User: The target is an Fe-S metabolism associated domain-containing protein from Chitinophaga, possibly just one domain of it, and the binder is a nanobody.

Target sequence: MSINEVQDKLIEDVMHLEDEESRQQYIDNIAKSLPLMEDKYKHEHYQVQGWISDIWVRAVYIKEKVWFTAASSDKATNGLLAMFSRVLSGNHPKDIADADIYFMNEISGLFQPFLTLQWPLILRKMKSQAVAYQIQLLQAL

Starting nanobody: QVQLVESGGGLVQAGGSLRLSCAASGFTISFSDNAWYRQAPGKEREWVAAIDALDDEPKYADSVKGRFTISRDNAKNTVYLQMNSLKPEDTAVYYCYVEKLGEYWGQGTQVTVSA

The two are predicted to dock like this:
Amino acid sequence: MSINEVQDKLIEDVMHLEDEESRQQYIDNIAKSLPLMEDKYKHEHYQVQGWISDIWVRAVYIKEKVWFTAASSDKATNGLLAMFSRVLSGNHPKDIADADIYFMNEISGLFQPFLTLQWPLILRKMKSQAVAYQIQLLQAL
Amino acid sequence: QVQLVESGGGLVQAGGSLRLSCAASGFTISFSDNAWYRQAPGKEREWVAAIDALDDEPKYADSVKGRFTISRDNAKNTVYLQMNSLKPEDTAVYYCYVEKLGEYWGQGTQVTVSA
Repeated sequence: MSINEVQDKLIEDVMHLEDEESRQQYIDNIAKSLPLMEDKYKHEHYQVQGWISDIWVRAVYIKEKVWFTAASSDKATNGLLAMFSRVLSGNHPKDIADADIYFMNEISGLFQPFLTLQWPLILRKMKSQAVAYQIQLLQAL
Repeated sequence: QVQLVESGGGLVQAGGSLRLSCAASGFTISFSDNAWYRQAPGKEREWVAAIDALDDEPKYADSVKGRFTISRDNAKNTVYLQMNSLKPEDTAVYYCYVEKLGEYWGQGTQVTVSA
């Protein structure tokens, strides 16, 4: 599925849930799919700066695609990280770098406003890592 | 193929200095993420220092800030770790790490700091 198709699916799934408890369960289930980050990578280089709690995001490049691992000390933040990872992981660096990420604008009001106000910092970190891979690919050509 | 070779480790007294080198072959280190990690006996591998691929800004673990300096020499295709004011707790195998279209680890170099 493309980045836009995954975003549209996430919006549809969340908007069809009728109450707060069902929405929270949906996010908790997505969070279970977030790959565990090894402790050695939980350091300043992978940290998302400006967030109240500790958040780490690490990209790896495998078979021409970018995959994200992430971790935080907060369960709700793990759900948010898992949603971004589902949307962006498994895509070419250029596709991630160029992507228009709109799903948060559609669903952010269903989750605590604090997380909503700071989610662009996560996206910036993930995109910056993809841009690095794109530059490396252009230098290899 | 791609290879990272660390050198410069050894035995040094507390308060001394060492300079580690990580020579890369099979690719150029420009626009790569570069880091040093270390592993003491019986402990997990831990991060020491990194240089970001895009902004060249060095970052350090709190335990080494002000004592260690990571640097990169693109002309020599080499990453360095200057270690000053060494302490016995700095004793470890030090590993060079590079991320550039994949992950690469060196084989490690032993640093031993005696009291």

Where does the nanobody sit?

Expert: It covers two largely helical stretches of the target, K40 to Y46 and S128 to A140, plus a strand carrying R58 and Y61. Nanobody numbering is sequential along the chain. All structures and outcomes here are computed, not measured.

User: With the starting design as the reference, does L101S undermine what the binder already does well?

Expert: Yes, severely, by prediction. The binder's L101, in CDR3, rests against target Y61, Q136 and L137, and its backbone hydrogen-bonds to Q136. Serine yields no reliable pose, probably because it is too small and polar for this hydrophobic patch.

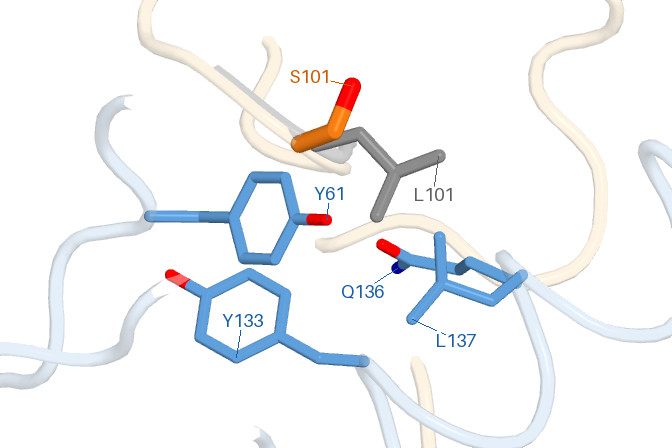
L101S overlaid on the reference pose near target Y61, Y133, Q136 and L137, with the old side chain gray, the new one orange and target residues blue. These views use one predicted model apiece and draw its polar contacts as dashes; some don't hold up in repeat predictions, and the text doesn't count them.

User: Does S32D weaken the interaction?

Expert: Yes, it is predicted to weaken it greatly. The binder's S32, in CDR1, only grazes target Q136, and aspartate leaves the binding position uncertain. A charge may be hard to accommodate here.

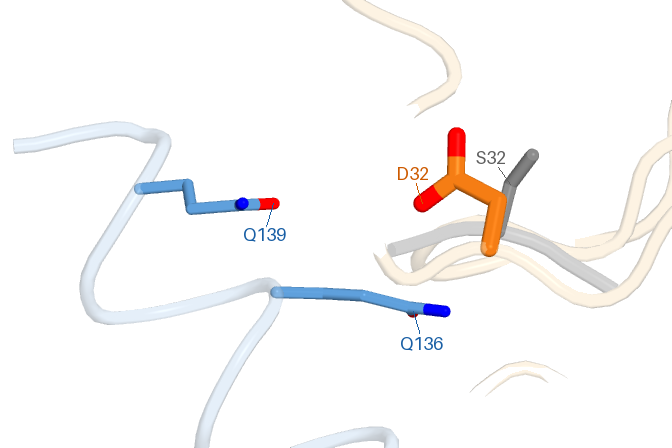
S32D beside target Q136 and Q139.

User: With L101I, is binding tightened or loosened?

Expert: Much loosened, by the look of the prediction. No dependable pose replaces leucine's fit against target Y61, Q136 and L137. Isoleucine is just as hydrophobic but branches nearer the backbone, so shape seems to matter too.

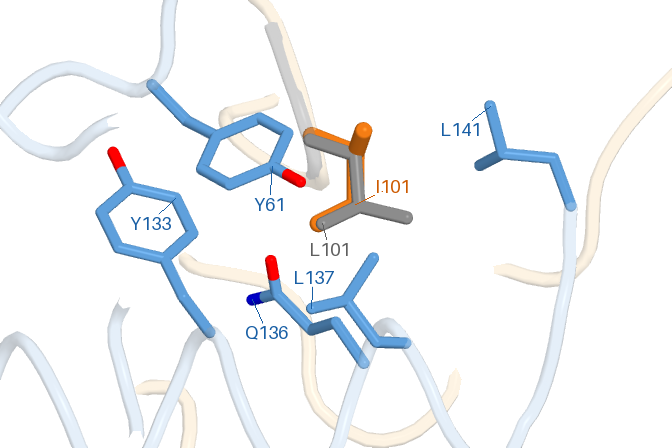
L101I among target Y61, Y133, Q136, L137 and L141.

User: Will the target be bound less tightly after F31L+S32F?

Expert: Yes, far less tightly, as modelled. The binder's F31, in CDR1, lies against target I135 and Q139, with a backbone hydrogen bond to Q136. The pair removes that ring and adds one next door, and no convincing complex emerges. Either edit could be responsible.

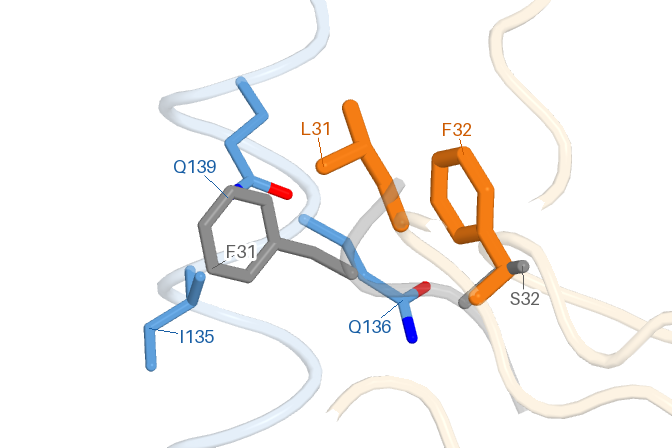
F31L+S32F near target I135, Q136 and Q139.

User: Does L101G undermine the reference's hold?

Expert: Yes, the predicted loss is large, with no settled pose. Glycine could still offer the backbone hydrogen bond to target Q136, but has no side chain to cover Y61 and L137, suggesting that the packing is needed.

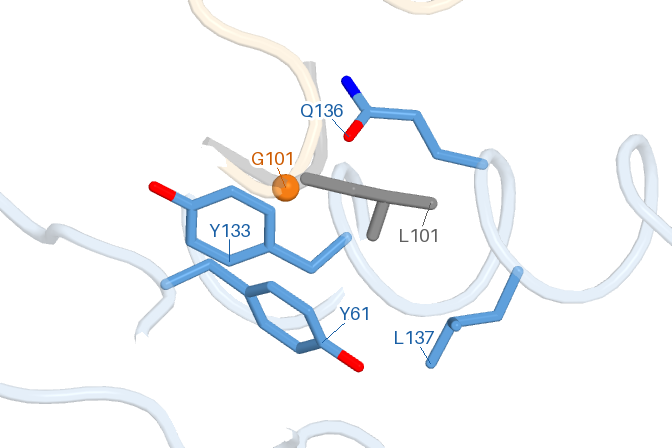
L101G overlaid on the reference pose near target Y61, Y133, Q136 and L137.

User: Does L101M weaken the interaction?

Expert: Yes, the computed interaction weakens, though less than with the earlier replacements. Methionine keeps leucine's contacts with target Y61, Q136 and L137, backbone bond included, while binder R45 loses touch with target K40. Its flexible hydrophobic chain seems a partial substitute.

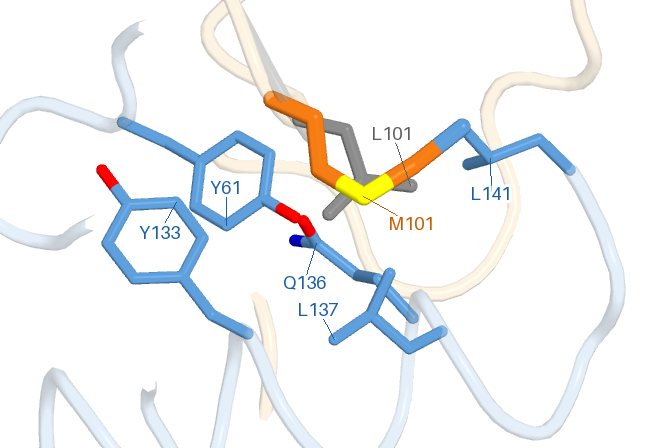
L101M among target Y61, Y133, Q136, L137 and L141.

User: With I51N+G102W, is binding tightened or loosened?

Expert: Sharply loosened, in the prediction. In the reference, I51 in CDR2 just brushes target H45, and G102 in CDR3 brushes Y61. The variant cannot be placed reliably, and this trial does not separate the added polarity from the added bulk.

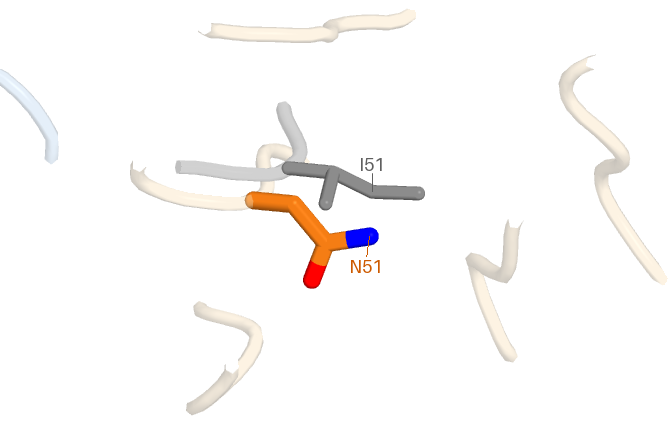
I51N, with no target residue close enough to be drawn.

User: Will the target be bound less tightly after G102W alone?

Expert: Yes, much less tightly is the expectation, again without a trustworthy pose. Tryptophan may crowd target Y61 or disturb a loop shape that glycine allows. It is enough to account for the previous result, leaving I51N's effect unknown.

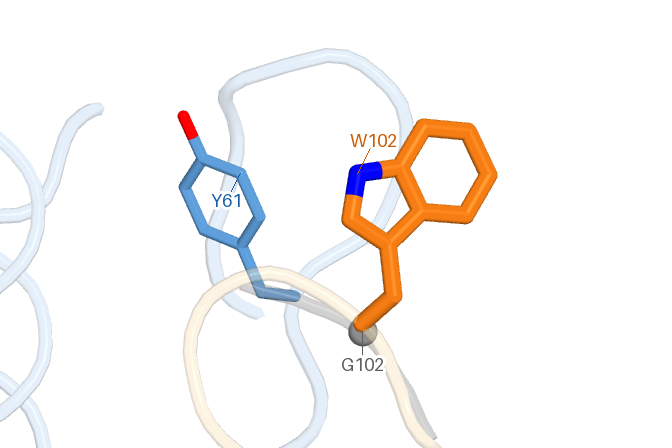
G102W overlaid on the reference pose beside target Y61.

User: Does A50N+G102D undermine the existing fit?

Expert: Yes, heavily, according to the model. The binder's A50, in CDR2, sits against target H45, and G102 skims Y61. Both become larger and polar, and no clear binding arrangement remains. Neither edit can be singled out.

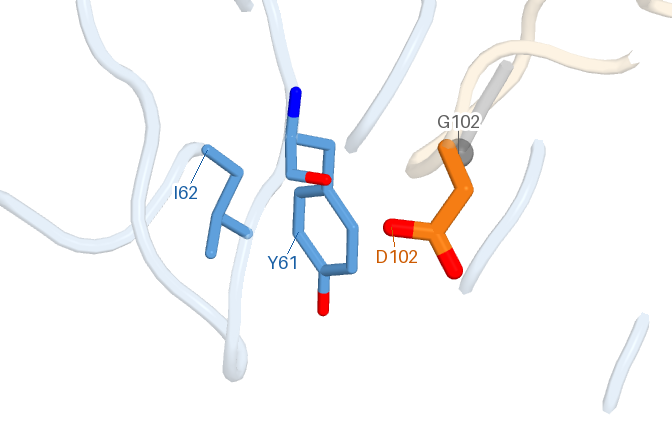
G102D overlaid on the reference pose near target Y61 and I62.

User: Does E99G weaken the interaction?

Expert: Yes, weaker binding is predicted. The binder's E99, in CDR3, hydrogen-bonds to target Y133 and lies against it, whereas glycine only grazes Q136. Binder D33 also loses its hydrogen bond to target H45, and binder R45 its contact with K40, so the glutamate may steady the wider interface.

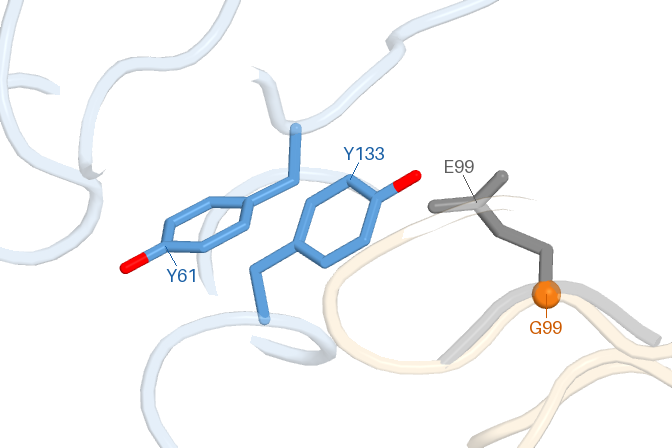
E99G near target Y61 and Y133.

User: With F31W+L101Y, is binding tightened or loosened?

Expert: Greatly loosened, as computed. Both binder residues flank target Q136, with F31 on I135 and Q139, and L101 on Y61 and L137. With larger aromatics, the pose becomes uncertain. Crowding is plausible, but could come from either edit.

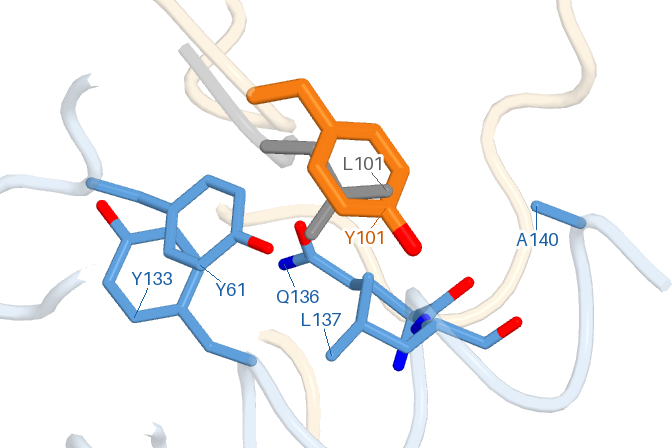
L101Y among target Y61, Y133, Q136, L137 and A140.

User: Will the target be bound less tightly after K100Y?

Expert: No, more tightly, by prediction. This CDR3 position touches target Q136 before and after, and a flat ring may cover it better than lysine does. Binder E99 also leaves target Y133, instead packing against and hydrogen-bonding to Y46 and forming a salt bridge with R58. The K100Y design becomes the reference.

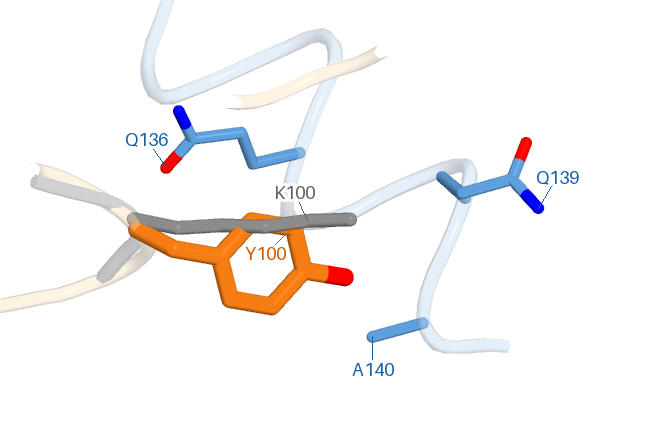
K100Y near target Q136, Q139 and A140.

User: Does G102V undermine what this reference does well?

Expert: Yes, the modelled drop is large. Glycine skims target Y61 and Y133, valine only Y61. Binder Y37 loses its packing on target K40 and Y41, and E99 trades its Y46 hydrogen bond for one to Y133. New contacts from binder L54 to V131 and K65 to E44 do not compensate. As with tryptophan, a side chain here may distort CDR3.

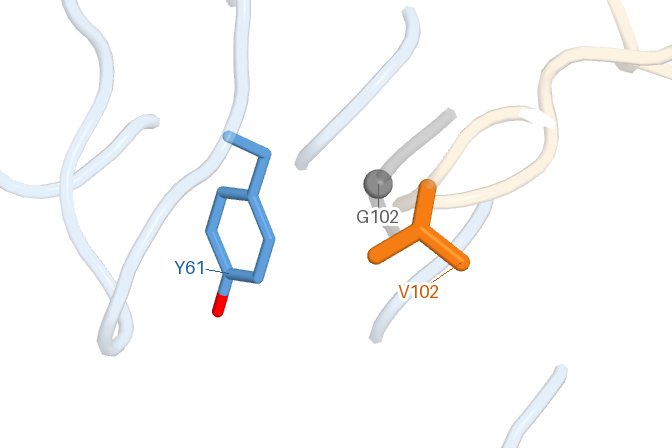
G102V beside target Y61.

User: Does S32T weaken the interaction?

Expert: No, the predicted interaction tightens. Threonine, like serine, only brushes target Q136, but binder L54 in CDR2 gains contact with S128 and V131. The benefit may be indirect, with a small, neutral side chain adjusting how the loops sit. S32T joins K100Y in the reference.

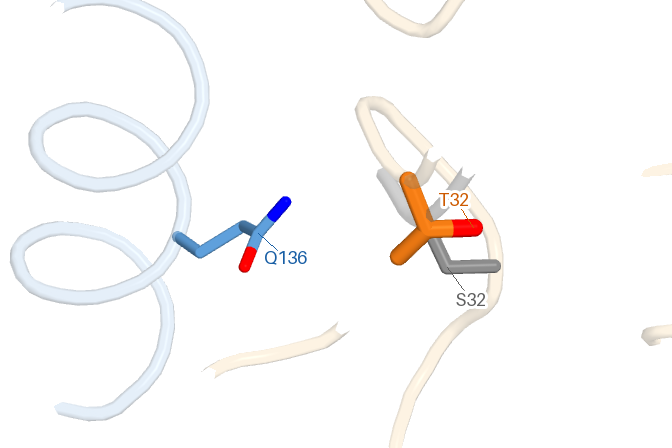
S32T beside target Q136.

User: With D33R, is binding tightened or loosened?

Expert: Loosened considerably, the prediction suggests. The binder's D33, in CDR1, hydrogen-bonds to target H45. Arginine keeps such a bond and presses against H45, Y46 and Q129, but brings a positive charge near target K125. Repulsion or crowding probably outweighs the extra contact.

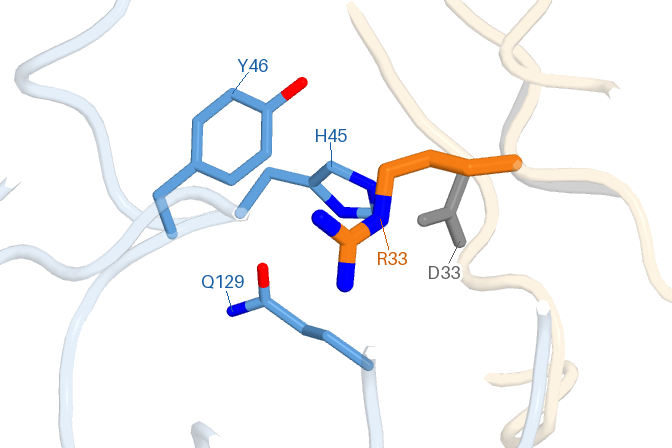
D33R near target H45, Y46 and Q129.

User: Will the target be bound less tightly after Y100L?

Expert: Yes, it is expected to be bound far less tightly. Tyrosine rests on target Q136, while leucine gives no credible pose. Since lysine also supported a pose, this position may prefer a long side chain with a polar tip.

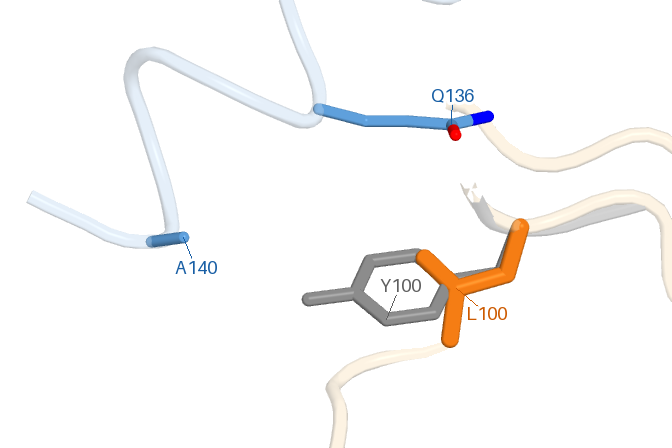
Y100L near target Q136 and A140.

User: Does D33S+D56G undermine the reference's hold?

Expert: No, it is predicted to build on it. Serine keeps the hydrogen bond to target H45, position 56 in CDR2 has no lasting target contact either way, and binder F31 loses contact with Q139. The contacts do not explain the gain, and neither edit can take the credit alone. Both carry forward.

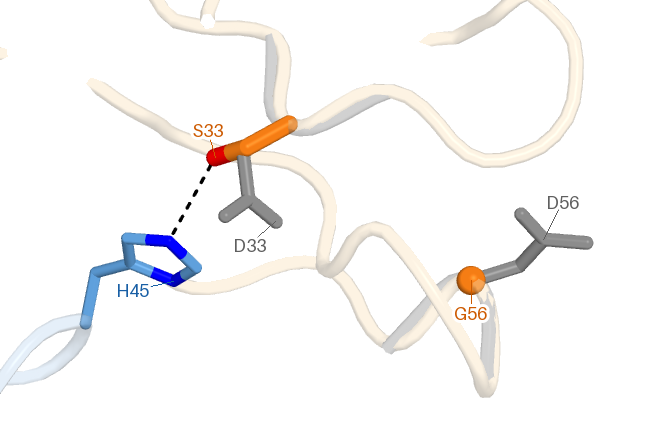
D33S+D56G, shown with target H45.

User: Which design is best overall?

Expert: The one carrying S32T+D33S+D56G+K100Y. Its predicted binding is far better than the starting design's, and its interface is modelled with confidence.

Final nanobody: QVQLVESGGGLVQAGGSLRLSCAASGFTISFTSNAWYRQAPGKEREWVAAIDALDGEPKYADSVKGRFTISRDNAKNTVYLQMNSLKPEDTAVYYCYVEYLGEYWGQGTQVTVSA

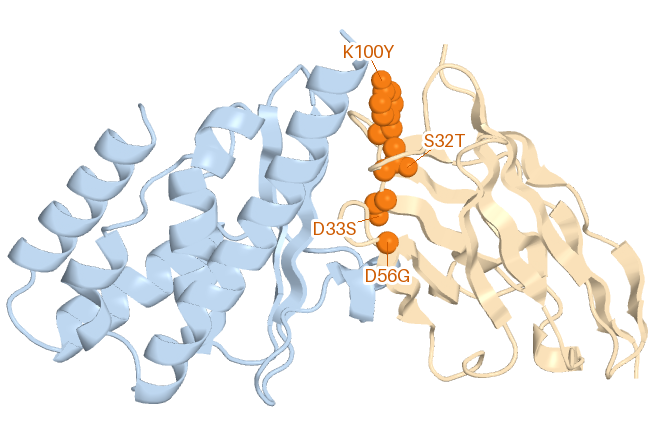
The whole final complex, with the target pale blue, the binder pale orange and side chains that differ from the start as orange spheres.

User: What does this target want from a binder?

Expert: The predictions favor a binder that surrounds target Q136, with backbone hydrogen bonds from positions 31, 99 and 101 and tyrosine at 100. They favor leucine at 101 against target Y61 and L137, glycine at 102, and glutamate at 99 reaching Y46 and R58. In CDR1, they favor threonine at 32 and a short hydrogen-bonding side chain at 33 facing target H45.

The modelled interface also rests on binder F31 against I135, A50 against H45, L54 against S128, V131 and A132, and Y97 and E103 bonding to R58. Framework aromatics Y37, W47 and W105 cover the target's K40 to E44 stretch, where binder K59 and K65 meet E44. None of these is varied alone, so their ideal side chains remain open.

The predictions argue against shrinking or reshaping L101, adding bulk at 102, stripping the side chain from 99, and placing leucine at 100, aspartate at 32 or arginine at 33.